# Nanobody mutations at the surface of a Pseudomonas monooxygenase

The target was an antibiotic biosynthesis monooxygenase from Pseudomonas.

Target sequence: MIDVVVEIACQPGRRQQVLDAVLANQARVQAEVGCLAYRPLVDVAAGLPEQQQDGDGLVVLEQWQSLKHRQAHLASPHMLDFQRDTGEWIQQVRLRVLASP

Starting nanobody sequence: EVQLVESGGGLVQPGRSLTLSCAASGFNFDSPVLGWYRQAPGKQRELVAAILLDITSYADSVKGRFTISRDNAKNSIYLQMNSLRPEDTALYYCALFITVIEGGPLHWKIYWGQGTQVTVSS

In silico complex, binder last:
């Protein structure tokens, strides 16, 4: 089992379009073989002094049965179409692939 | 610089076959997805087939008729198109999907070729 943290930095003014596209794709991703979790998230104002917030950013928390299942996800038609449709709205993507110690 | 060069398009009769080729060069990224898109006049560019490592995917409209393959030594992909139909008529584009990971800028980038025309007509 692997956990993946995807941090998406959107172009100014484009986060909602990226978020709409992620949410429109969510059910298809959750139905993929080996998808255990696919959770788009944005910052919540929690009133904590240490909290960082990014109005142009969003996070996707993922869990997959294996790295190979996630590789199939990356090659899927709906993810390739998503990347084609959103690429101009995304400034940067950071990725962490993680497992339990 | 990334370069994608398609070849193999042409005019063919229905039921015949064609093989498209795409030579990709100018990149040093791990695990790129390579694929074929097509665009018919007045329609949106749509995925035909994609390959990542040994994993392939296909649009429903071409499953069983088209096969994507990759030659890593030549950094090339191929699309074998069998049992061609008039509705397969389109401009076929090679596409490279890159995520830059190690030490560089992180972004989703798609590179497109110039396209090769496939026309299926009696």
């Amino acid at each position: 089992m692997i956990d993946v943290v995807v941090e998406i930095a959107c172009q100014p003014g484009r986060r909602q379009q990226v978020l709409d596209a992620v949410l429109a794709n969510q059910a298809r991703v959750q139905a993929e073989v080996g998808c255990l979790a696919y959770r788009p998230l944005v910052d919540v104002a929690a009133g904590l002094p240490e909290q960082q917030q990014d109005g142009d950013g969003l996070v996707v928390l993922e869990q997959w049965q294996s790295l190979k299942h996630r590789q199939a996800h990356l090659a899927s038609p709906h993810m390739l179409d998503f990347q084609r449709d959103t690429g101009e709205w995304i400034q940067q993507v950071r990725l962490r692939v993680l497992a339990s110690p | 610089e990334v370069q994608l060069v398609e070849s193999g398009g042409g005019l063919v009769q229905p039921g015949r076959s064609l093989t498209l080729s795409c030579a990709a060069s100018g990149f040093n990224f791990d695990s790129p997805v390579l694929g074929w898109y097509r665009q018919a006049p007045g329609k949106q560019r749509e995925l035909v087939a994609a390959i990542l490592l040994d994993i392939t995917s296909y649009a429903d409209s071409v499953k069983g008729r088209f096969t994507i393959s990759r030659d890593n030594a030549k950094n090339s992909i191929y699309l074998q198109m069998n049992s061609l139909r008039p509705e397969d008529t389109a401009l076929y584009y090679c596409a490279l999907f890159i995520t830059v990971i190690e030490g560089g800028p992180l972004h989703w980038k798609i590179y497109w070729g110039q396209g090769t025309q496939v026309t299926v007509s009696s």

All structures and outcomes described here were predicted by a structural model and, though plausible, have not been verified by experiment.

## CDR3 and CDR2 along the target's helices

The first mutant carried F97->L and W108->D in the nanobody's CDR3, and it ranked far worse than the template (the best design so far, initially the starting sequence). F97 had rested against target L80 and Q83, and W108 against target F82, Q83, I90 and V93. The mutant could not be placed reliably. A carboxylate probably suited that largely hydrophobic patch poorly, although the two mutations could not be judged separately.

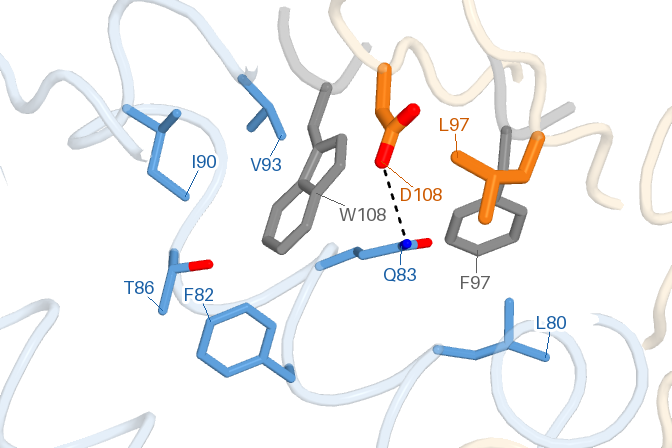
F97->L and W108->D near target L80, F82, Q83, I90 and V93, with old side chains gray, new ones orange and target residues blue. Each close-up shows one of several predicted models, with close polar atoms joined by dashes; the discussion ignores those that don't recur across predictions.

In CDR2, L52->S with D54->W ranked far worse. In the template, L52 lay against target Q71 and A75, while D54 formed a salt bridge with target K68. No dependable pose emerged, but serine offers little nonpolar surface and tryptophan has no charge to pair with lysine, so either loss could have mattered.

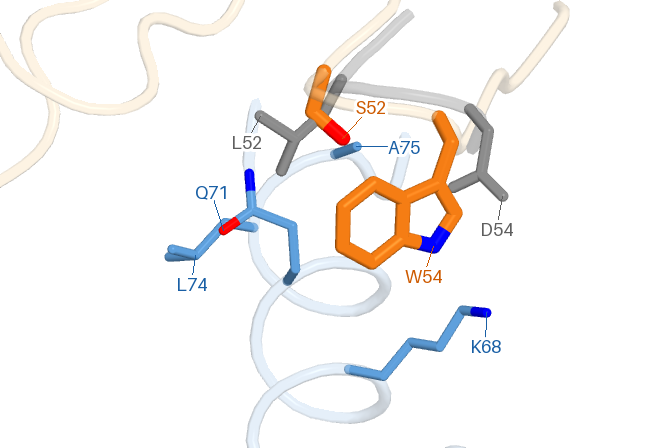
L52->S and D54->W beside target K68, Q71, L74 and A75.

The CDR3 pair F97->K and K109->N also ranked far worse. Binder K109 had only grazed target Q83, whereas F97 had sat against both L80 and Q83. The mutant's placement was uncertain, leaving the cost of a charge beside the target's leucine as one possible explanation.

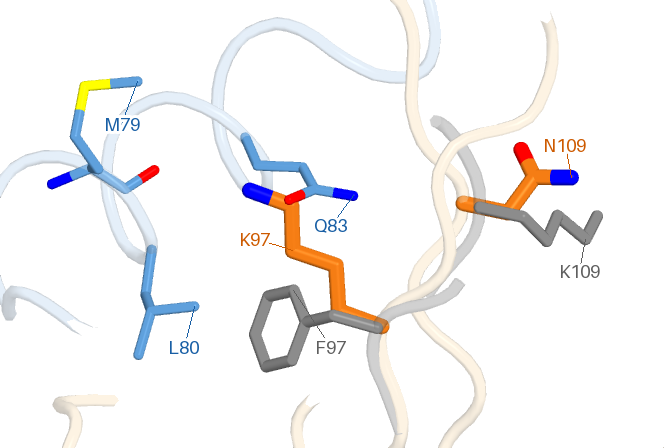
F97->K and K109->N, overlaid on the template's pose, near target M79, L80 and Q83.

Combining F97->L with I110->T, also in CDR3, gave a mutant that ranked worse. L97 still reached target L80 and Q83, but T110 did not maintain the isoleucine's contacts with target Q83 and R84. Framework residue Y37 also lost its hydrogen bond to target D81. The smaller, more polar threonine may have left part of the helix uncovered.

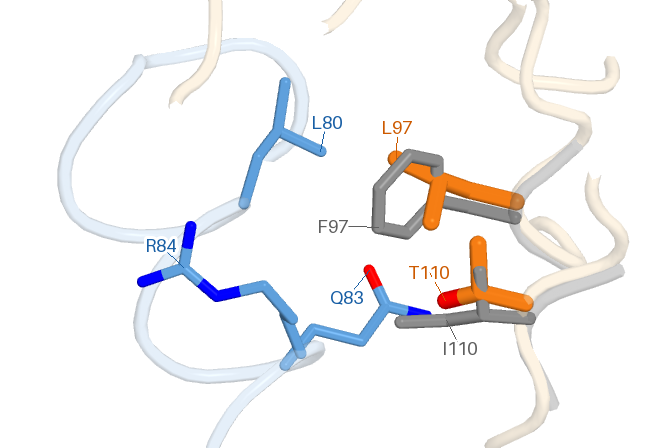
F97->L and I110->T with target L80, Q83 and R84.

With S57->W in CDR2 and F97->Y in CDR3, the design ranked far worse. The small S57 had made a hydrogen bond to the backbone of target A75. Tryptophan might have crowded that spot, and the tyrosine hydroxyl might have fitted poorly near target L80 and Q83, but there was no trustworthy pose in which to check either idea.

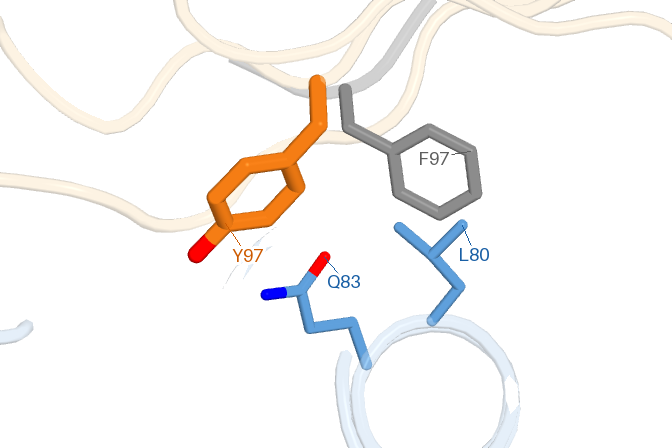
F97->Y beside target L80 and Q83.

The CDR2 mutations I55->L and S57->Y together ranked worse. I55 had touched target K68, Q71 and A72, but the differently branched leucine reached only A72. Y57 exchanged the serine's hydrogen bond for contacts with target A75, S76 and P77, and binder D54 lost its salt bridge. New contacts from binder P105 to target R94 and binder W108 to target G87 apparently did not compensate.

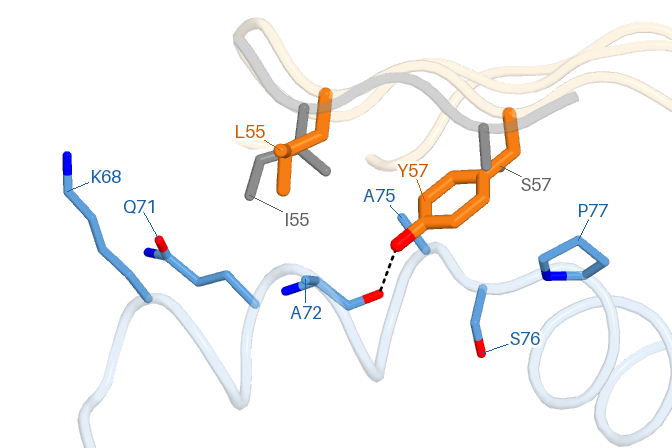
I55->L and S57->Y among target K68, Q71, A72, A75, S76 and P77.

L52->V in CDR2, paired with F97->I, ranked far worse and yielded no reliable pose. Both replacements were hydrophobic, but smaller and branched closer to the backbone. They may have fallen short of the target surfaces previously covered, Q71 and A75 by the leucine and L80 and Q83 by the phenylalanine.

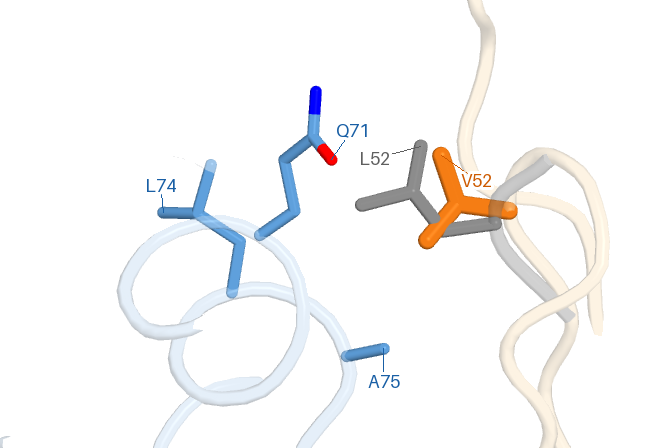
L52->V, overlaid on the template's pose, near target Q71, L74 and A75.

When F97->I came instead with the CDR2 mutation L53->V, the mutant ranked worse than the template. I97 kept target L80 but lost Q83, and V53 gave up a marginal contact with target Q71. Binder V33 and Y37 lost their contacts with target L80 and D81, respectively, although W108 gained a hydrogen bond to target T86. The milder decline suggested that valine was better tolerated at binder position 53 than at 52.

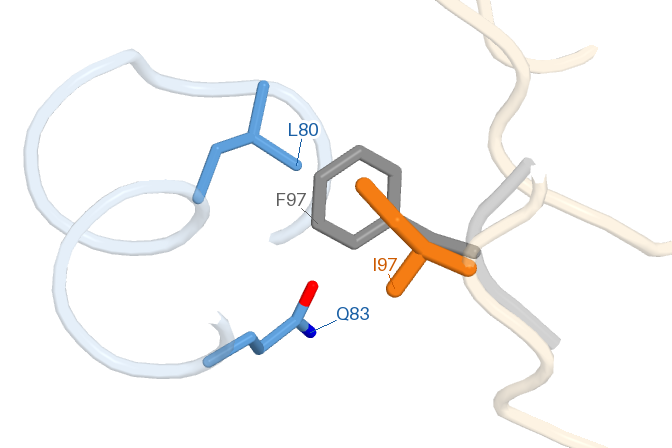
F97->I next to target L80 and Q83.

The adjacent CDR3 mutations F97->H and I98->A ranked better, and both entered the template. H97 preserved the contacts with target L80 and Q83 and added a hydrogen bond to Q83, while binder position 98 only brushed Q83 before and after. Histidine plausibly suited this mixed surface by offering a flat ring with polar nitrogens, though its effect was not isolated. The improvement came despite losing the bond between binder Y37 and target D81.

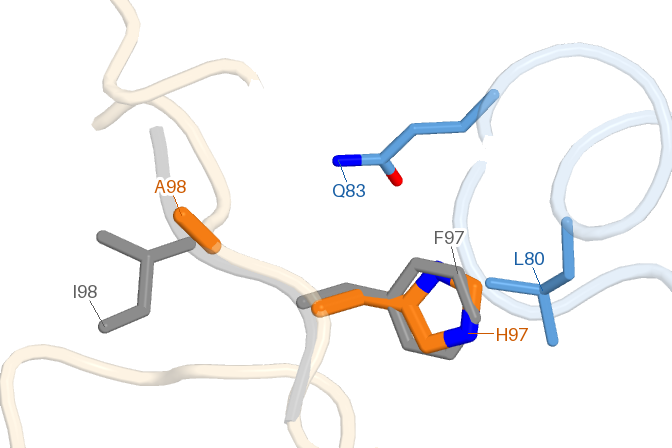
F97->H and I98->A beside target L80 and Q83.

## CDR3 at the target's strand

P105->E and W108->T, both in CDR3, ranked far worse than this new template. E105 still lay against target Q92, as the proline had. T108, however, scarcely reached target V93 and lost F82, Q83 and I90, while binder L106 stopped packing against V93. Threonine was probably too small to span the patch between helix and strand.

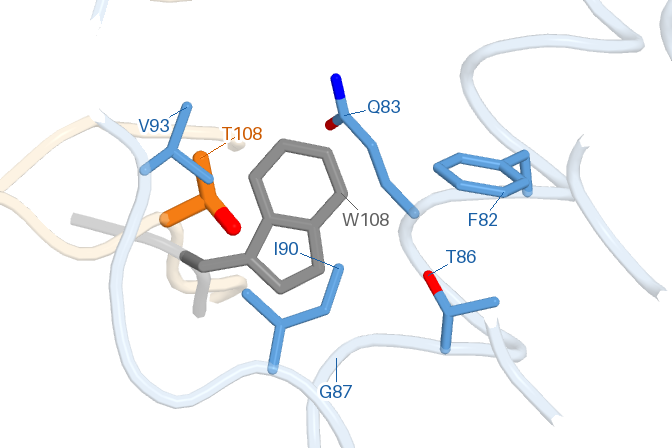
W108->T among target F82, Q83, T86, G87, I90 and V93.

A mutant with S31->E in CDR1 and L106->P in CDR3 ranked better and became the template. E31 lightly touched target Q71, where the serine had made no lasting contact. P106 lay against target Q92 and R94 instead of V93, yet kept the backbone hydrogen bond with V93. Proline may have steadied the loop along the strand, but a contribution from the glutamate could not be excluded.

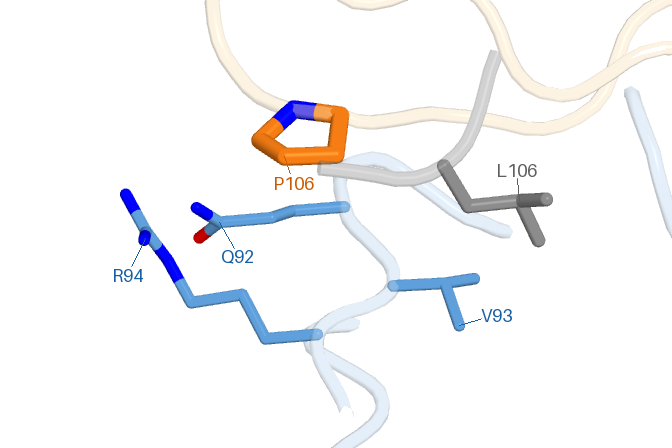
L106->P alongside target Q92, V93 and R94.

Introducing P106->N and W108->R made the design rank far worse. N106 had a hydrogen bond to the backbone of target V93 but lacked the proline's contacts with Q92 and R94. Of the tryptophan's target partners, R108 retained only V93. Although large, arginine is flexible and charged, which probably made it a poor substitute for a broad aromatic ring.

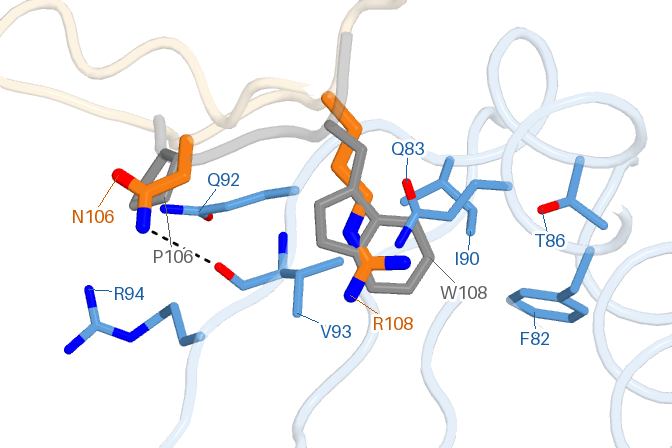
P106->N and W108->R near target F82, Q83, I90, Q92, V93 and R94.

## The CDR2 and CDR3 sides of the interface

Back in CDR2, L52->D with I55->L ranked far worse. L55 touched target Q71 and A72, just as I55 did in this template, but D52 only skimmed target Q71 and A75. That pointed to binder position 52 as the likelier cause, since aspartate is costly to remove from water and offers little to an alanine methyl group.

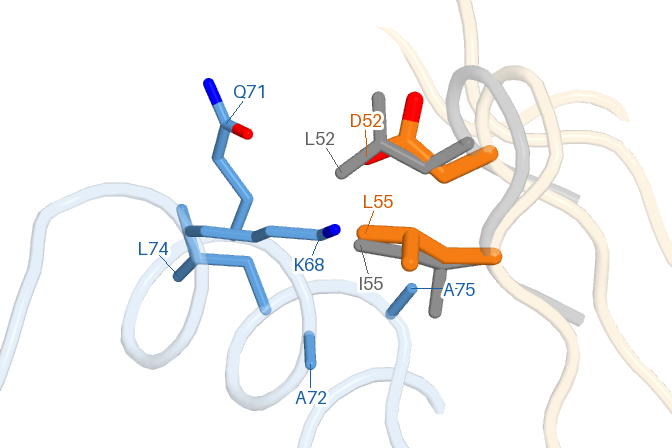
L52->D and I55->L with target K68, Q71, A72, L74 and A75.

The CDR3 combination of P105->L and P106->T ranked better, and both mutations were carried forward. L105 extended the proline's contact with target Q92 to include Q91. T106 gave up the packing against target Q92 and R94 but preserved the backbone hydrogen bond with V93. The leucine's longer reach may have outweighed that loss, and proline was evidently not required at binder position 106.

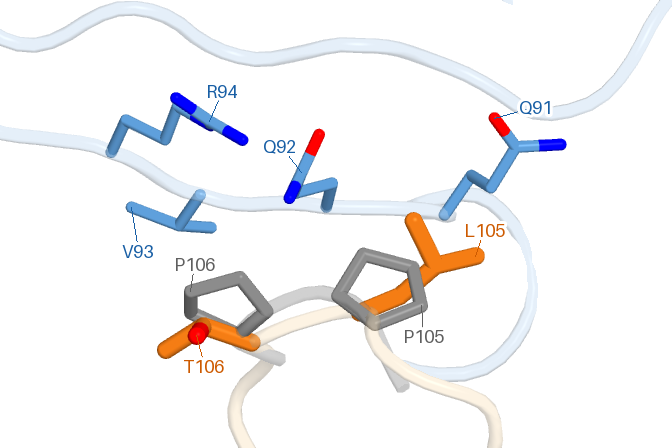
P105->L and P106->T along target Q91, Q92, V93 and R94.

Placing tryptophans in CDR2, through D54->W and Y58->W, produced a mutant that ranked worse. W54 lost the salt bridge to target K68 and found no stable replacement, while W58, like the tyrosine, only grazed target P77. Binder I55 also lost touch with K68, although E31 gained a hydrogen bond to target Q71. Leaving the lysine without its partners seemed the likeliest cost.

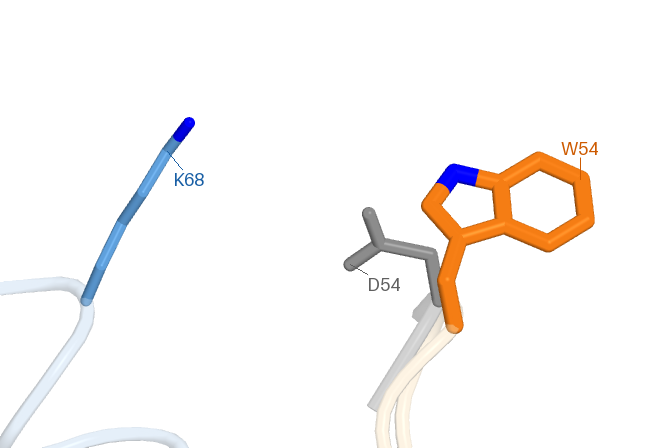
D54->W beside target K68.

A50->V in CDR2 and W108->Q in CDR3 together ranked far worse. V50 made fuller contact with target A75 and L80 than alanine had, and binder H97 gained packing against target Q83. Q108, however, held only Q83, abandoning target F82, I90 and V93. The loss of hydrophobic coverage probably dominated, obscuring any benefit from the valine.

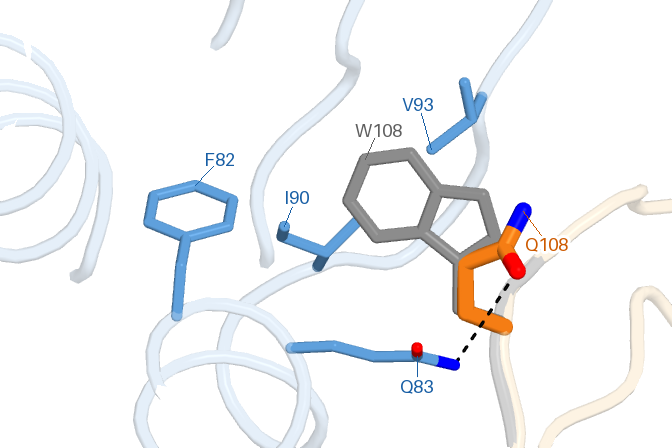
W108->Q facing target F82, Q83, I90 and V93.

The mutant bearing A98->I and T106->N in CDR3 ranked worse. Neither residue at binder position 98 had a persistent target contact, and N106 kept the backbone hydrogen bond with target V93. The contacts did not explain this result.

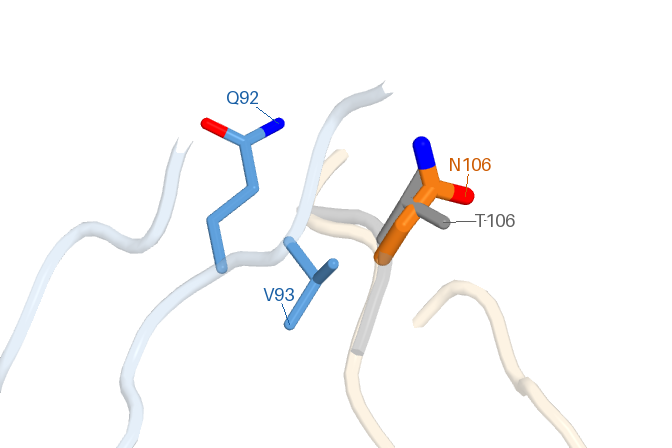
T106->N next to target Q92 and V93.

With L105->T and I110->T in CDR3, the design ranked far worse. T105 only brushed target Q91 and Q92, where the leucine had packed, and T110 lost the contact with target R84. Hydrogen bonds from binder R45 to target R84 and binder H97 to target Q83 also disappeared. Shortening both side chains may have loosened the loop on strand and helix alike.

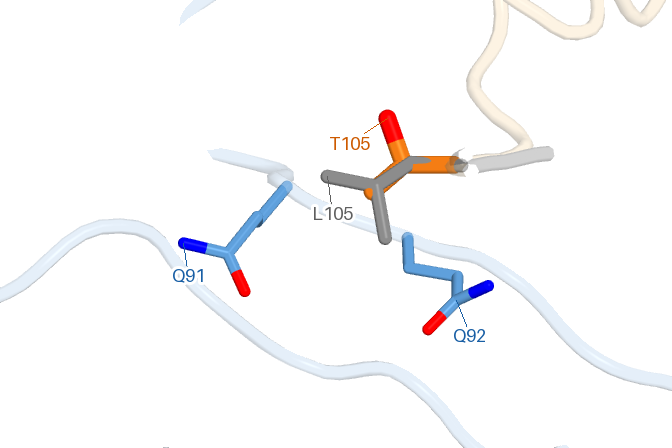
L105->T beside target Q91 and Q92.

## The whole interface

The best design carried S31->E, F97->H, I98->A, P105->L and L106->T relative to the starting nanobody. It ranked far better than the start, and its interface was predicted with confidence.

Final sequence: EVQLVESGGGLVQPGRSLTLSCAASGFNFDEPVLGWYRQAPGKQRELVAAILLDITSYADSVKGRFTISRDNAKNSIYLQMNSLRPEDTALYYCALHATVIEGGLTHWKIYWGQGTQVTVSS

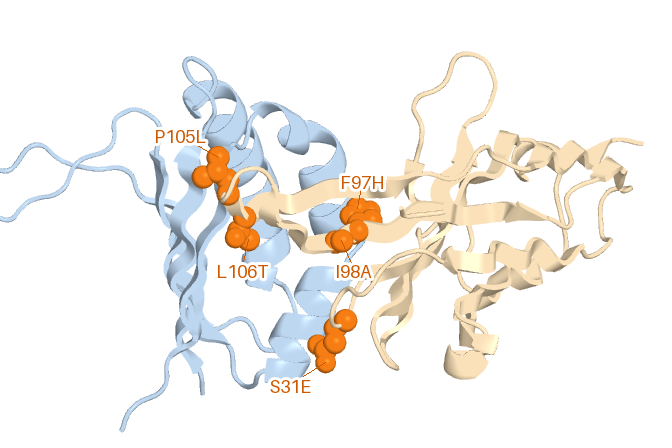
The final complex, with the target pale blue, the binder pale orange and side chains that differ from the start as orange spheres.

In CDR3, the predictions favored tryptophan at binder position 108, covering target F82, Q83, I90 and V93. They also favored histidine at 97, against target L80 and hydrogen-bonded to Q83, accompanied by alanine at 98. Sizeable aliphatic side chains suited the flanks, with L105 against target Q91 and Q92 and I110 against target R84. Several residues at binder position 106 supported the backbone hydrogen bond with target V93, including the best design's threonine.

In CDR2, the predictions favored L52 against target Q71 and A75, an acidic D54 opposite target K68, I55 across target K68, Q71 and A72, and a small, polar S57 bonded to the backbone of target A75. Binder V33, R45 and L47 completed the modelled interface but were never varied.

The changes to avoid, on these predictions, were polar or charged replacements for binder W108, shorter side chains at 52, threonine at 110, and bulky aromatics at 54 or 57. Mutants with leucine, isoleucine, lysine or tyrosine at 97 also all ranked worse. Because every mutant carried two mutations, each preference for a single position remained an inference.